# Designing a nanobody against a Prevent-host-death protein

Our target is the Prevent-host-death protein from Amycolatopsis coloradensis: MLRTTTWVRLNWGDFKELTEKQKHLVVISNRGRLVAAAMPPDQWKAMATARGIDLARLIRKGDSAVKQGLAEALRDAARGMATVSENVYGKYDTLVIAPVSILDDTVREDYARQAKRAYAEARGPAVWWSGFRRDGRPGCLSV

We start from this nanobody, numbered sequentially rather than by an antibody scheme: EVQLVESGGGVVQPGGSLRLSCVASRITSSLSYMAWYRQTPGNQRDWLATISRRGSTAYADSVKGRFTVSRDNAKNTVYLQMNSLRPEDTALYYCRDLQRDYWGQGTLVTVSS

Co-folded model of the target and the binder:
């Protein structure tokens, strides 16, 4: 599934439910661009092993540090570094924020198209240049 | 749109075995990372096993050594062989494409004497 960085930051509890409890792979976008893929640790391990990625080369942080430092974790993913989130007691891993290169190329490209469409729809191209809303009514330019 | 259909669920005695199948239809490309999940009433879906496109596997501790995931890419099919079944394995079982977030409808497994 696809979520924005803003949604993840504002809905951290729901994001953890999706990844930790529901075991979803969440692709994260910012301004229509893919920035990371978040998933359970076991799912990341399976995918990383298939690609020959060294599982020992991870950034480890507590859940609160990852939540408050989400921008840093996303920048690290853009540089090819995965961040593992640990529970408050450091007893087990709860989440991995990984580079989007973990995805197959065709899957990553499909998500990239979805992210571009979603960003364009949220901005309302007709509002930007015509002064009309997406529903055809006159509206304000730009937000 | 990809459609995933699970089958092979049923009623079995403790210590018994079942083989679940997950068949993909309307697929325009090969299946990617496939996973099995299960859900009990009032709980979230629990991850059980993952199989990569090339056949690499990972398992949850609760099923390791009892369950085996496999795939037949020519048939766009993933399997879950379940051995040494226990009453706590009673659940609705789902398959999923992890990268495209496709889910099946589920197949019911009941383990009771």
């Amino acid at each position: 599934m696809l979520r924005t960085t803003t949604w993840v930051r504002l809905n951290w509890g729901d994001f953890k439910e999706l990844t930790e409890k529901q075991k979803h792979l969440v692709v994260i976008s910012n301004r229509g661009r893919l920035v990371a893929a978040a998933m359970p640790p076991d799912q990341w391990k399976a995918m990383a092993t298939a690609r020959g990625i060294d599982l020992a080369r991870l950034i480890r942080k507590g859940d609160s540090a990852v939540k408050q430092g989400l921008a840093e974790a996303l920048r690290d993913a853009a540089r090819g570094m995965a961040t593992v989130s640990e529970n408050v007691y450091g007893k087990y891993d709860t989440l991995v924020i990984a580079p989007v290169s973990i995805l197959d190329d065709t899957v990553r490209e499909d998500y990239a198209r979805q992210a571009k469409r979603a960003y364009a729809e949220a901005r309302g191209p007709a509002v930007w240049w015509s002064g009309f809303r997406r529903d055809g009514r006159p509206g304000c330019l730009s937000v | 749109e990809v459609q995933l259909v699970e089958s092979g669920g049923g009623v079995v005695q403790p210590g018994g075995s079942l083989r679940l199948s997950c068949v993909a239809s309307r697929i325009t490309s090969s299946l990617s990372y496939m996973a099995w999940y299960r859900q009990t009433p009032g709980n979230q879906r629990d991850w059980l096993a993952t199989i990569s496109r090339r056949g690499s596997t990972a398992y949850a501790d609760s099923v390791k050594g009892r369950f085996t995931v496999s795939r037949d890419n020519a048939k766009n099919t993933v399997y879950l062989q379940m051995n040494s079944l226990r009453p706590e394995d009673t659940a609705l079982y789902y398959c999923r494409d992890l990268q495209r977030d496709y889910w099946g409808q589920g197949t019911l497994v009941t383990v009771s004497s």

However believable they seem, the structures and binding effects we discuss are computed, not measured.

## Ser32Arg/Asp101Thr

Our first mutant, Ser32Arg/Asp101Thr, ranks worse than the starting design, which remains our baseline. It adds a positive charge to CDR1 and removes a negative one from CDR3. Neither design can be placed reliably on the target, so we have no contacts to explain why.

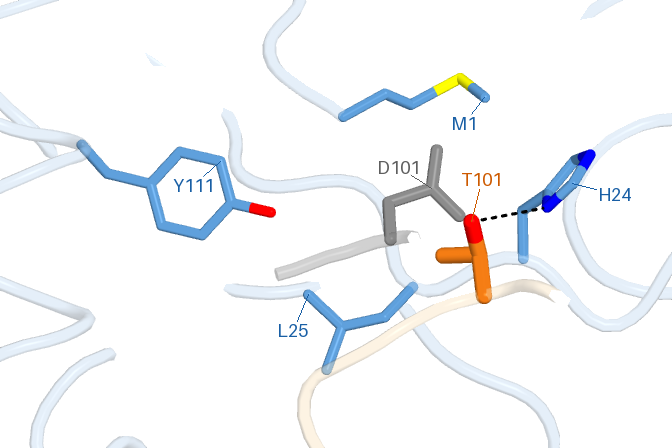
Asp101Thr, with the old side chain gray, the new one orange, and target residues Met1, His24, Leu25 and Tyr111 blue. Each close-up shows one of several predicted models, with close polar atoms joined by dashes; the text follows the consensus of the predictions, so the two can differ.

## Ser29Tyr/Tyr33Ile

Ser29Tyr/Tyr33Ile leaves the ranking about the same and is not kept. CDR1 gains one aromatic ring and loses another, and the binding mode stays uncertain.

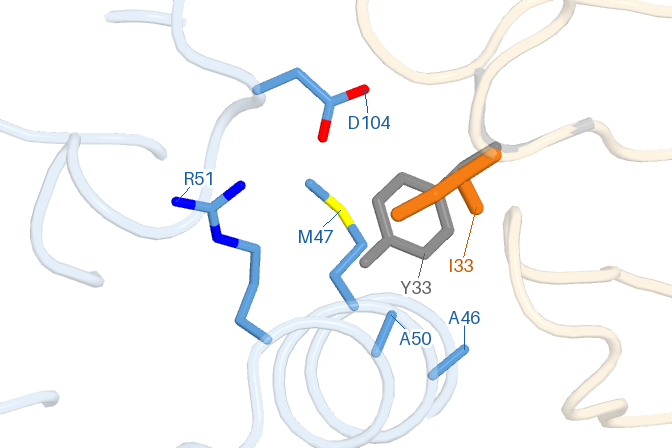
Tyr33Ile with target Met47, Ala50 and Arg51.

## Tyr33Phe/Ala58Val

Tyr33Phe/Ala58Val ranks better and becomes the baseline. Now we have a pose to read. In CDR1, Phe33 lies against the target's helical residues Met47, Ala50 and Arg51, while Val58 in CDR2 meets Ala46 on the same helix. Dropping a hydroxyl and enlarging an alanine both make the binder more hydrophobic, which plausibly suits this largely nonpolar patch, though we cannot divide the credit.

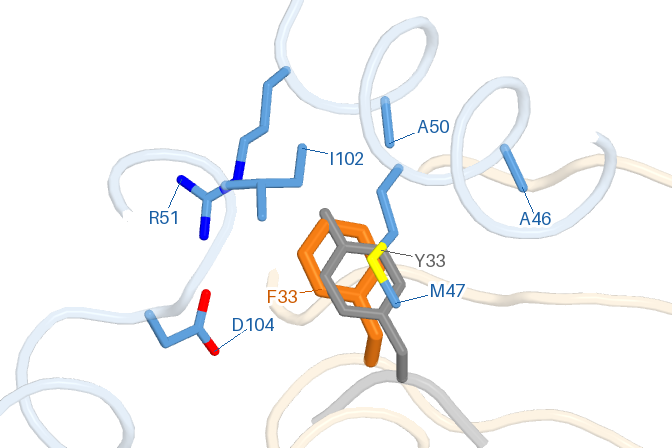
Tyr33Phe with target Ala46, Met47, Ala50 and Arg51.

## Phe33Glu/Ser56Asp

With Phe33Glu/Ser56Asp we get a poorer predicted binder, and we discard it. The pose shifts. Glu33 forms a salt bridge with target Arg51, but loses Ala50 and sits near the like charge of target Asp104. In CDR2, Asp56 only grazes the helix where serine rested. One salt bridge apparently cannot pay for the repulsion and lost packing.

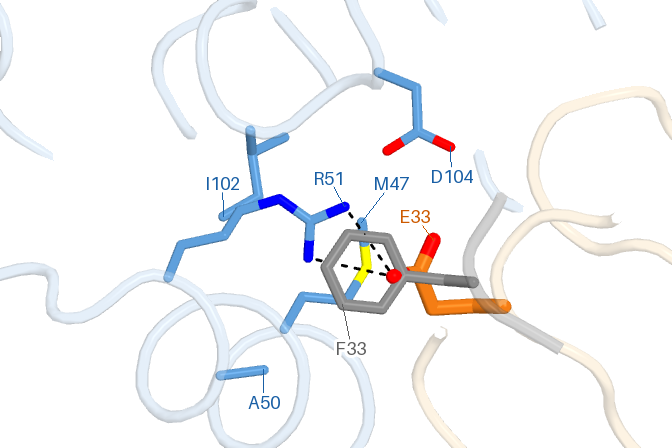
Phe33Glu with target Met47, Arg51 and Asp104.

## Ser32Tyr/Val58Leu

Ser32Tyr/Val58Leu ranks far worse, so the baseline stands. Ser32 sits against target Asp104 and Val58 against target Ala46; with both enlarged, no reliable pose emerges. Perhaps one site lacks the room.

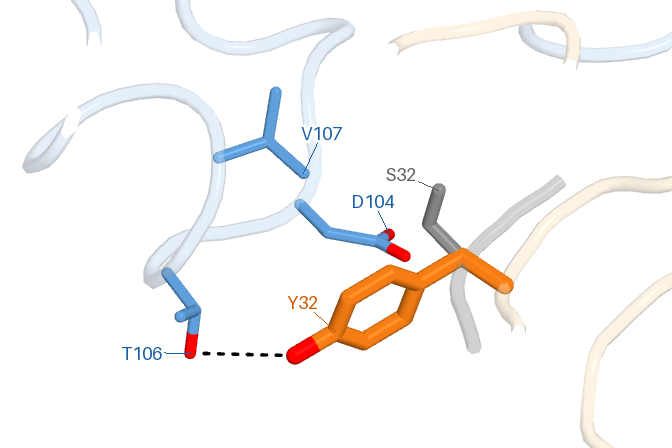
Ser32Tyr with target Asp104, Thr106 and Val107.

## Ser32Asp/Phe33Ile

The calculation strongly disfavors Ser32Asp/Phe33Ile, and again cannot settle on a pose. Reasoning from the baseline, we would be putting an acid beside target Asp104 while taking the ring off the target helix. Either could hurt.

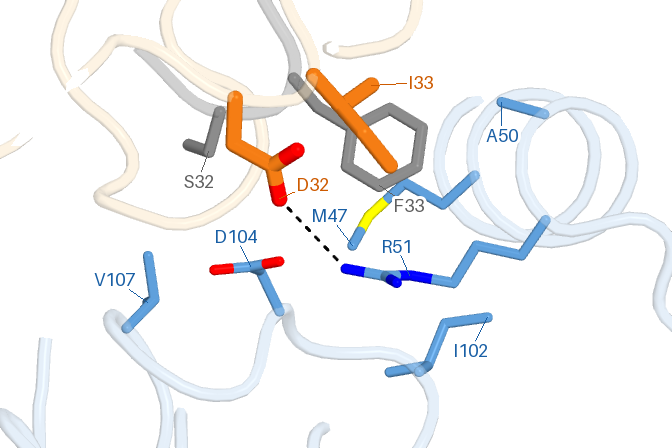
Ser32Asp and Phe33Ile with target Met47, Arg51 and Asp104.

## Asp101Asn

Asp101Asn is predicted to be advantageous, and we carry it forward. In CDR3, the aspartate touches and hydrogen-bonds to target His24. Asparagine lies against both His24 and Leu25, and bonds to the Leu25 backbone instead. Elsewhere, Val58 gains target Ala50, and Arg96 settles against target Lys23. Here we can credit a single substitution: the neutral amide seems to fit this target loop more snugly than the acid.

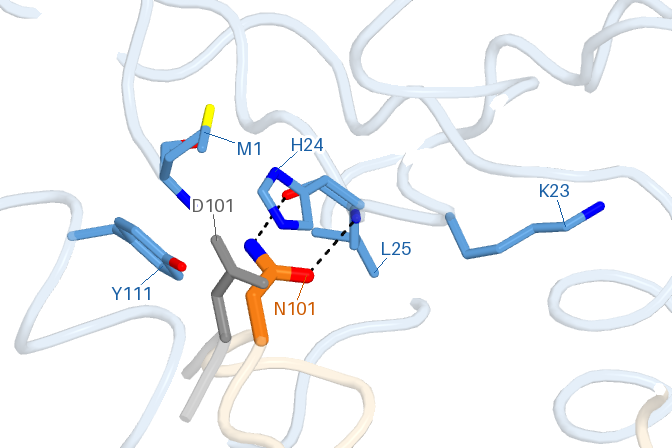
Asp101Asn with target Lys23, His24 and Leu25.

## Phe33Arg/Ser56Gly

Phe33Arg/Ser56Gly is a much poorer predicted binder and is dropped. The nanobody adopts a different pose, with Arg33 touching target Val88 and bonding to its backbone, and Gly56 making no lasting contact. Both positions have let go of the helix, which suggests that they help anchor the baseline pose.

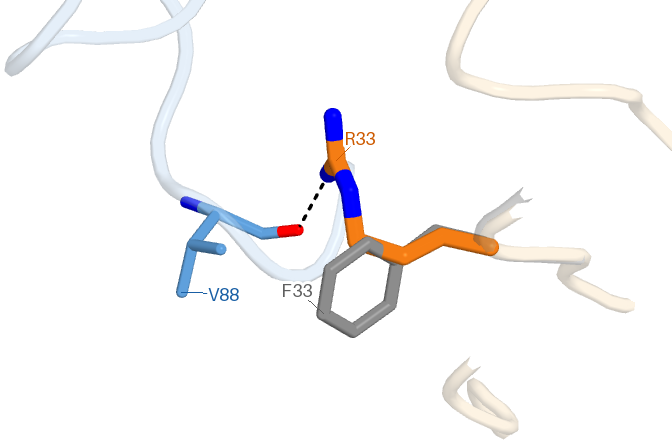
Phe33Arg with target Val88, the old binder overlaid on the new pose.

## Ser29Asp

Ser29Asp is predicted to be tolerated, with no real gain, so we keep serine. The aspartate rests on target Thr106, which serine only brushes, but this peripheral CDR1 contact seems to matter little.

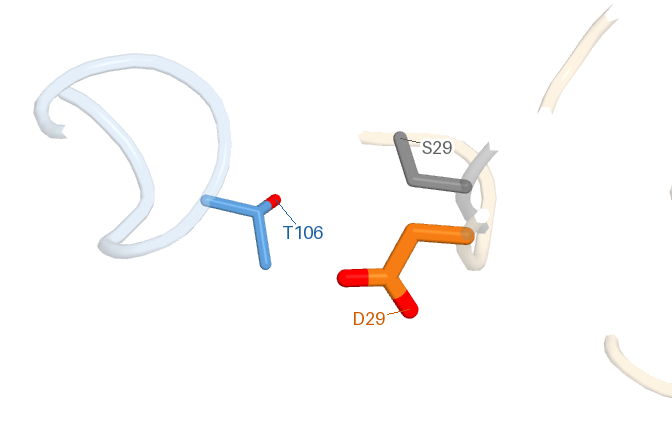
Ser29Asp with target Thr106.

## Ser56Leu/Arg96Glu

Next comes Ser56Leu/Arg96Glu, which ranks worse and is set aside. Leu56 still meets target Ala50, so the more visible change is in CDR3. Arg96 donates a hydrogen bond to the backbone of target Lys23; glutamate has no side-chain donor and hardly reaches that loop. Asn101 also loses its packing against target Leu25. The charge reversal is our likelier culprit, though it is not tested alone.

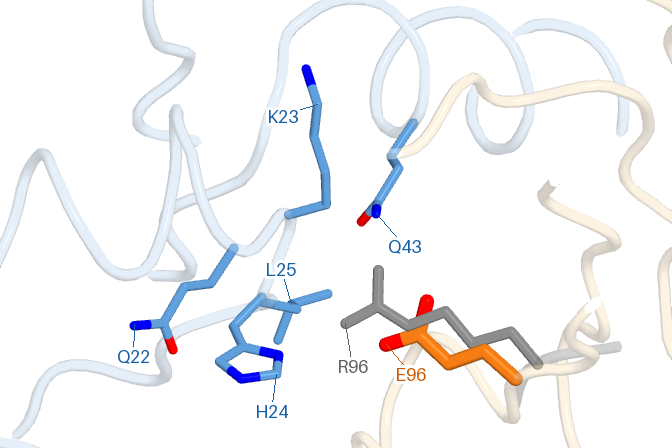
Arg96Glu with target Lys23, His24 and Gln43.

## Gln99Leu/Arg100Tyr

Gln99Leu/Arg100Tyr, in CDR3, is favored by the calculation and becomes our baseline. Leu99 gives up glutamine's hydrogen bonds to the target backbone at Ile102 and Asp104, but keeps the hydrophobic neighbors Met47, Leu103 and Val107. Where Arg100 only skims the surface, Tyr100 lies against target Val107 and Tyr111 and hydrogen-bonds to Asp110. Better-matched nonpolar surfaces and the new bond probably outweigh the losses.

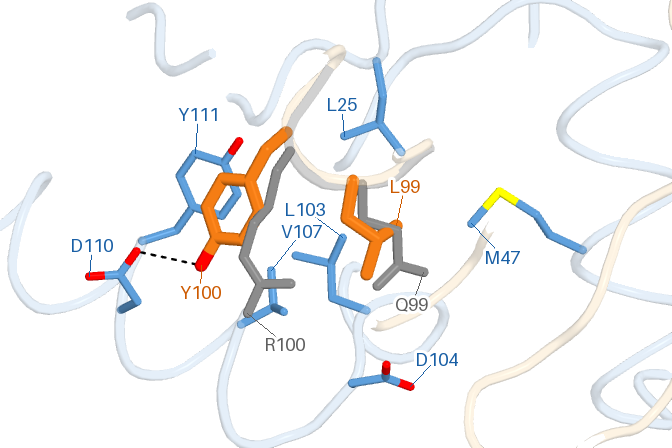
Gln99Leu and Arg100Tyr with target Met47, Leu103, Val107, Asp110 and Tyr111.

## Phe33Leu/Leu98Tyr

Phe33Leu/Leu98Tyr is predicted to be severely damaging, and we keep neither substitution. Leu33 retains target Met47 but loses Arg51, while Tyr98 in CDR3 retains target Gln43 but loses Met47. Binder residues 53, 56 and 99 shed packing too. Both sites stay hydrophobic, so shape appears to matter here.

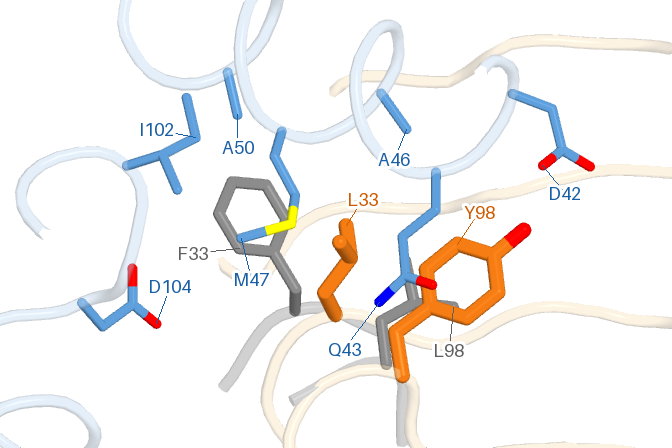
Phe33Leu and Leu98Tyr with target Gln43, Ala46 and Met47.

## Arg53Ser

Arg53Ser ranks about level with the baseline, so arginine stays. This CDR2 position trades packing and a salt bridge with target Asp104 for a hydrogen bond to the same residue. The charge pair looks dispensable.

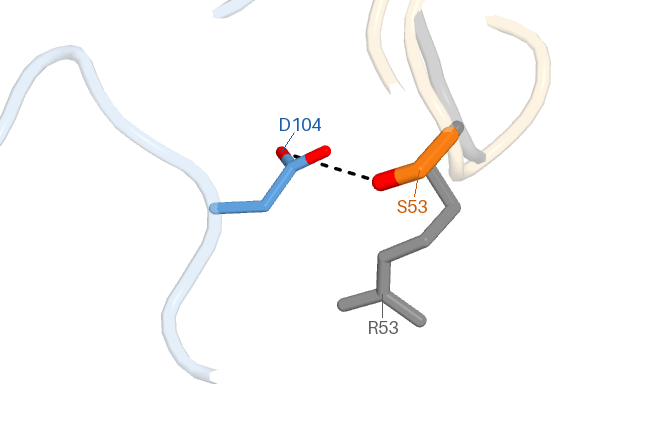
Arg53Ser with target Asp104.

## Ser29Tyr/Ser56Ile/Arg96Lys

Ser29Tyr/Ser56Ile/Arg96Lys gives us a better predicted binder and a new baseline. The local contacts hardly explain it. Position 29 has no consistent partner before or after, Ile56 stays on target Ala50 without serine's backbone bond, and Lys96 preserves the bond to the target's Lys23 backbone.

The new contacts are in the framework: binder Gln44 and Trp103 engage target Lys23, and binder Trp47 reaches target Asp42. The nanobody may simply be seated better, but we cannot say which substitution is responsible.

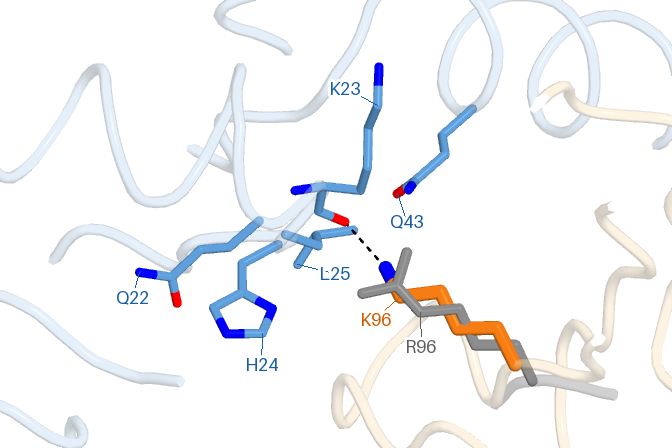
Arg96Lys with target Lys23, His24 and Gln43.

## Phe33Leu/Asn101Gly

Phe33Leu/Asn101Gly ranks far worse and is rejected. No dependable pose remains. Presumably it costs too much to remove both the ring on the target helix and the amide at target His24 and Leu25.

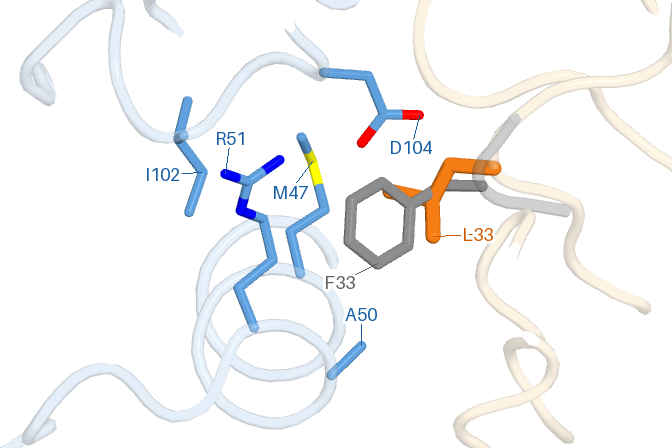
Phe33Leu with target Met47, Ala50 and Arg51.

## Phe33Val/Ile56Tyr

Phe33Val/Ile56Tyr is heavily disfavored by the calculation, leaving the baseline unchanged. Val33 reaches target Met47 but neither Ala50 nor Arg51. Tyr56 adds target Thr49, yet binder Ser32 and Gln44 lose their hydrogen bonds to the target. Valine is probably too short to stand in for the ring, although tyrosine may share the blame.

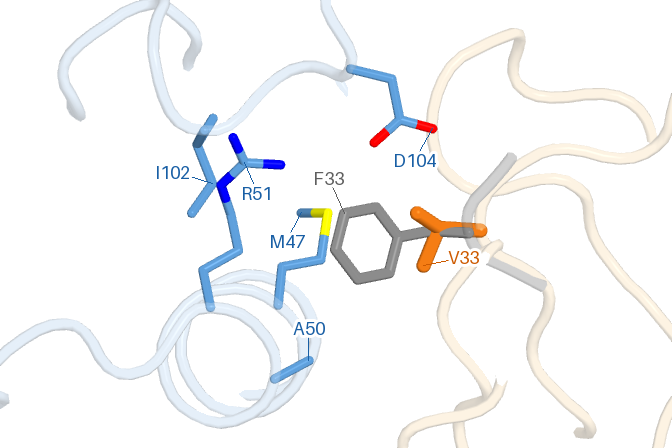
Phe33Val with target Met47, Ala50 and Arg51.

## Arg53Lys/Leu99Tyr

Arg53Lys/Leu99Tyr makes little difference to the ranking and is not adopted. Tyr99 keeps leucine's partners and adds target Leu25, Ile102 and Asp104, hydrogen-bonding to the last two. Meanwhile, Lys53 loses arginine's salt bridge to target Asp104 and its bond to Thr106. The effects may cancel, or both may be small.

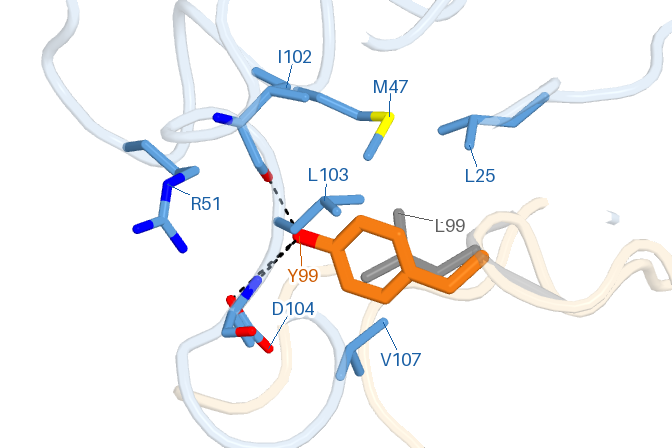
Leu99Tyr with target Leu25, Met47, Ile102, Leu103, Asp104 and Val107.

## Ile56Tyr/Asn101Asp

Ile56Tyr/Asn101Asp yields a far poorer predicted binder. Tyr56 scarcely meets target Ala50, where isoleucine rests. Asp101 keeps the backbone bond to target Leu25 but no longer packs against that residue. This agrees with the earlier preference for asparagine and suggests that the hydrogen bond alone does not explain it, though the bulky tyrosine may also contribute.

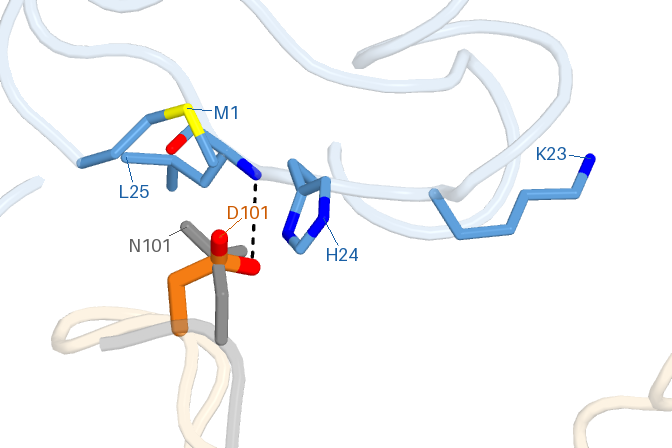
Asn101Asp with target Lys23, His24 and Leu25.

## What this target wants

Our best design is the Ser29Tyr/Ser56Ile/Arg96Lys mutant, which also inherits Tyr33Phe/Ala58Val, Asp101Asn and Gln99Leu/Arg100Tyr. It ranks far better than the start and has a confidently predicted interface.

Here is its sequence: EVQLVESGGGVVQPGGSLRLSCVASRITYSLSFMAWYRQTPGNQRDWLATISRRGITVYADSVKGRFTVSRDNAKNTVYLQMNSLRPEDTALYYCKDLLYNYWGQGTLVTVSS

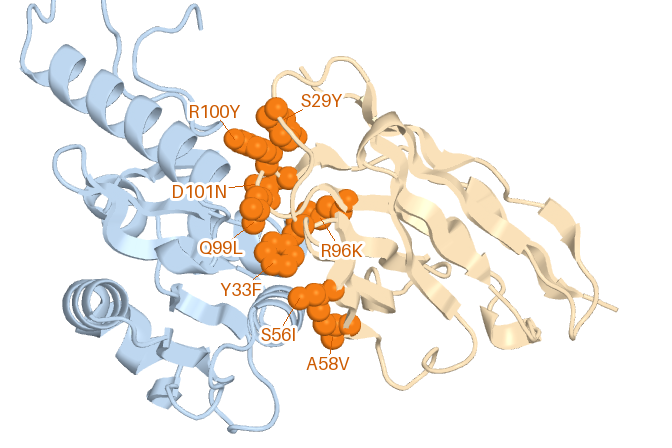
The final complex, with the target pale blue, the binder pale orange, and side chains that differ from the start as orange spheres.

So what do the predictions favor? First, hydrophobic cover for the target helix from Gln43 to Arg51, supplied by binder Phe33, Ile56, Val58 and Leu98, with support from Tyr37, Trp47 and Thr50. Every mutant that replaces Phe33 ranks worse, although each carries a second substitution.

Second, they favor large, mostly nonpolar side chains around target Val107: leucine at binder position 99, where tyrosine also seems tolerated, and a tyrosine at 100 that can bond to target Asp110.

Third, the target's Lys23 to Leu25 loop is best met by a positively charged donor at binder position 96 and a neutral asparagine at 101. Binder positions 29 and 53 look forgiving.

As for what to avoid, the calculation disfavors aspartate at 101. With the caution that these come from paired substitutions, it also disfavors charged or smaller residues at 33, an acid at 96, tyrosine at 56 or 98, leucine at 58, and bulk or charge in place of Ser32.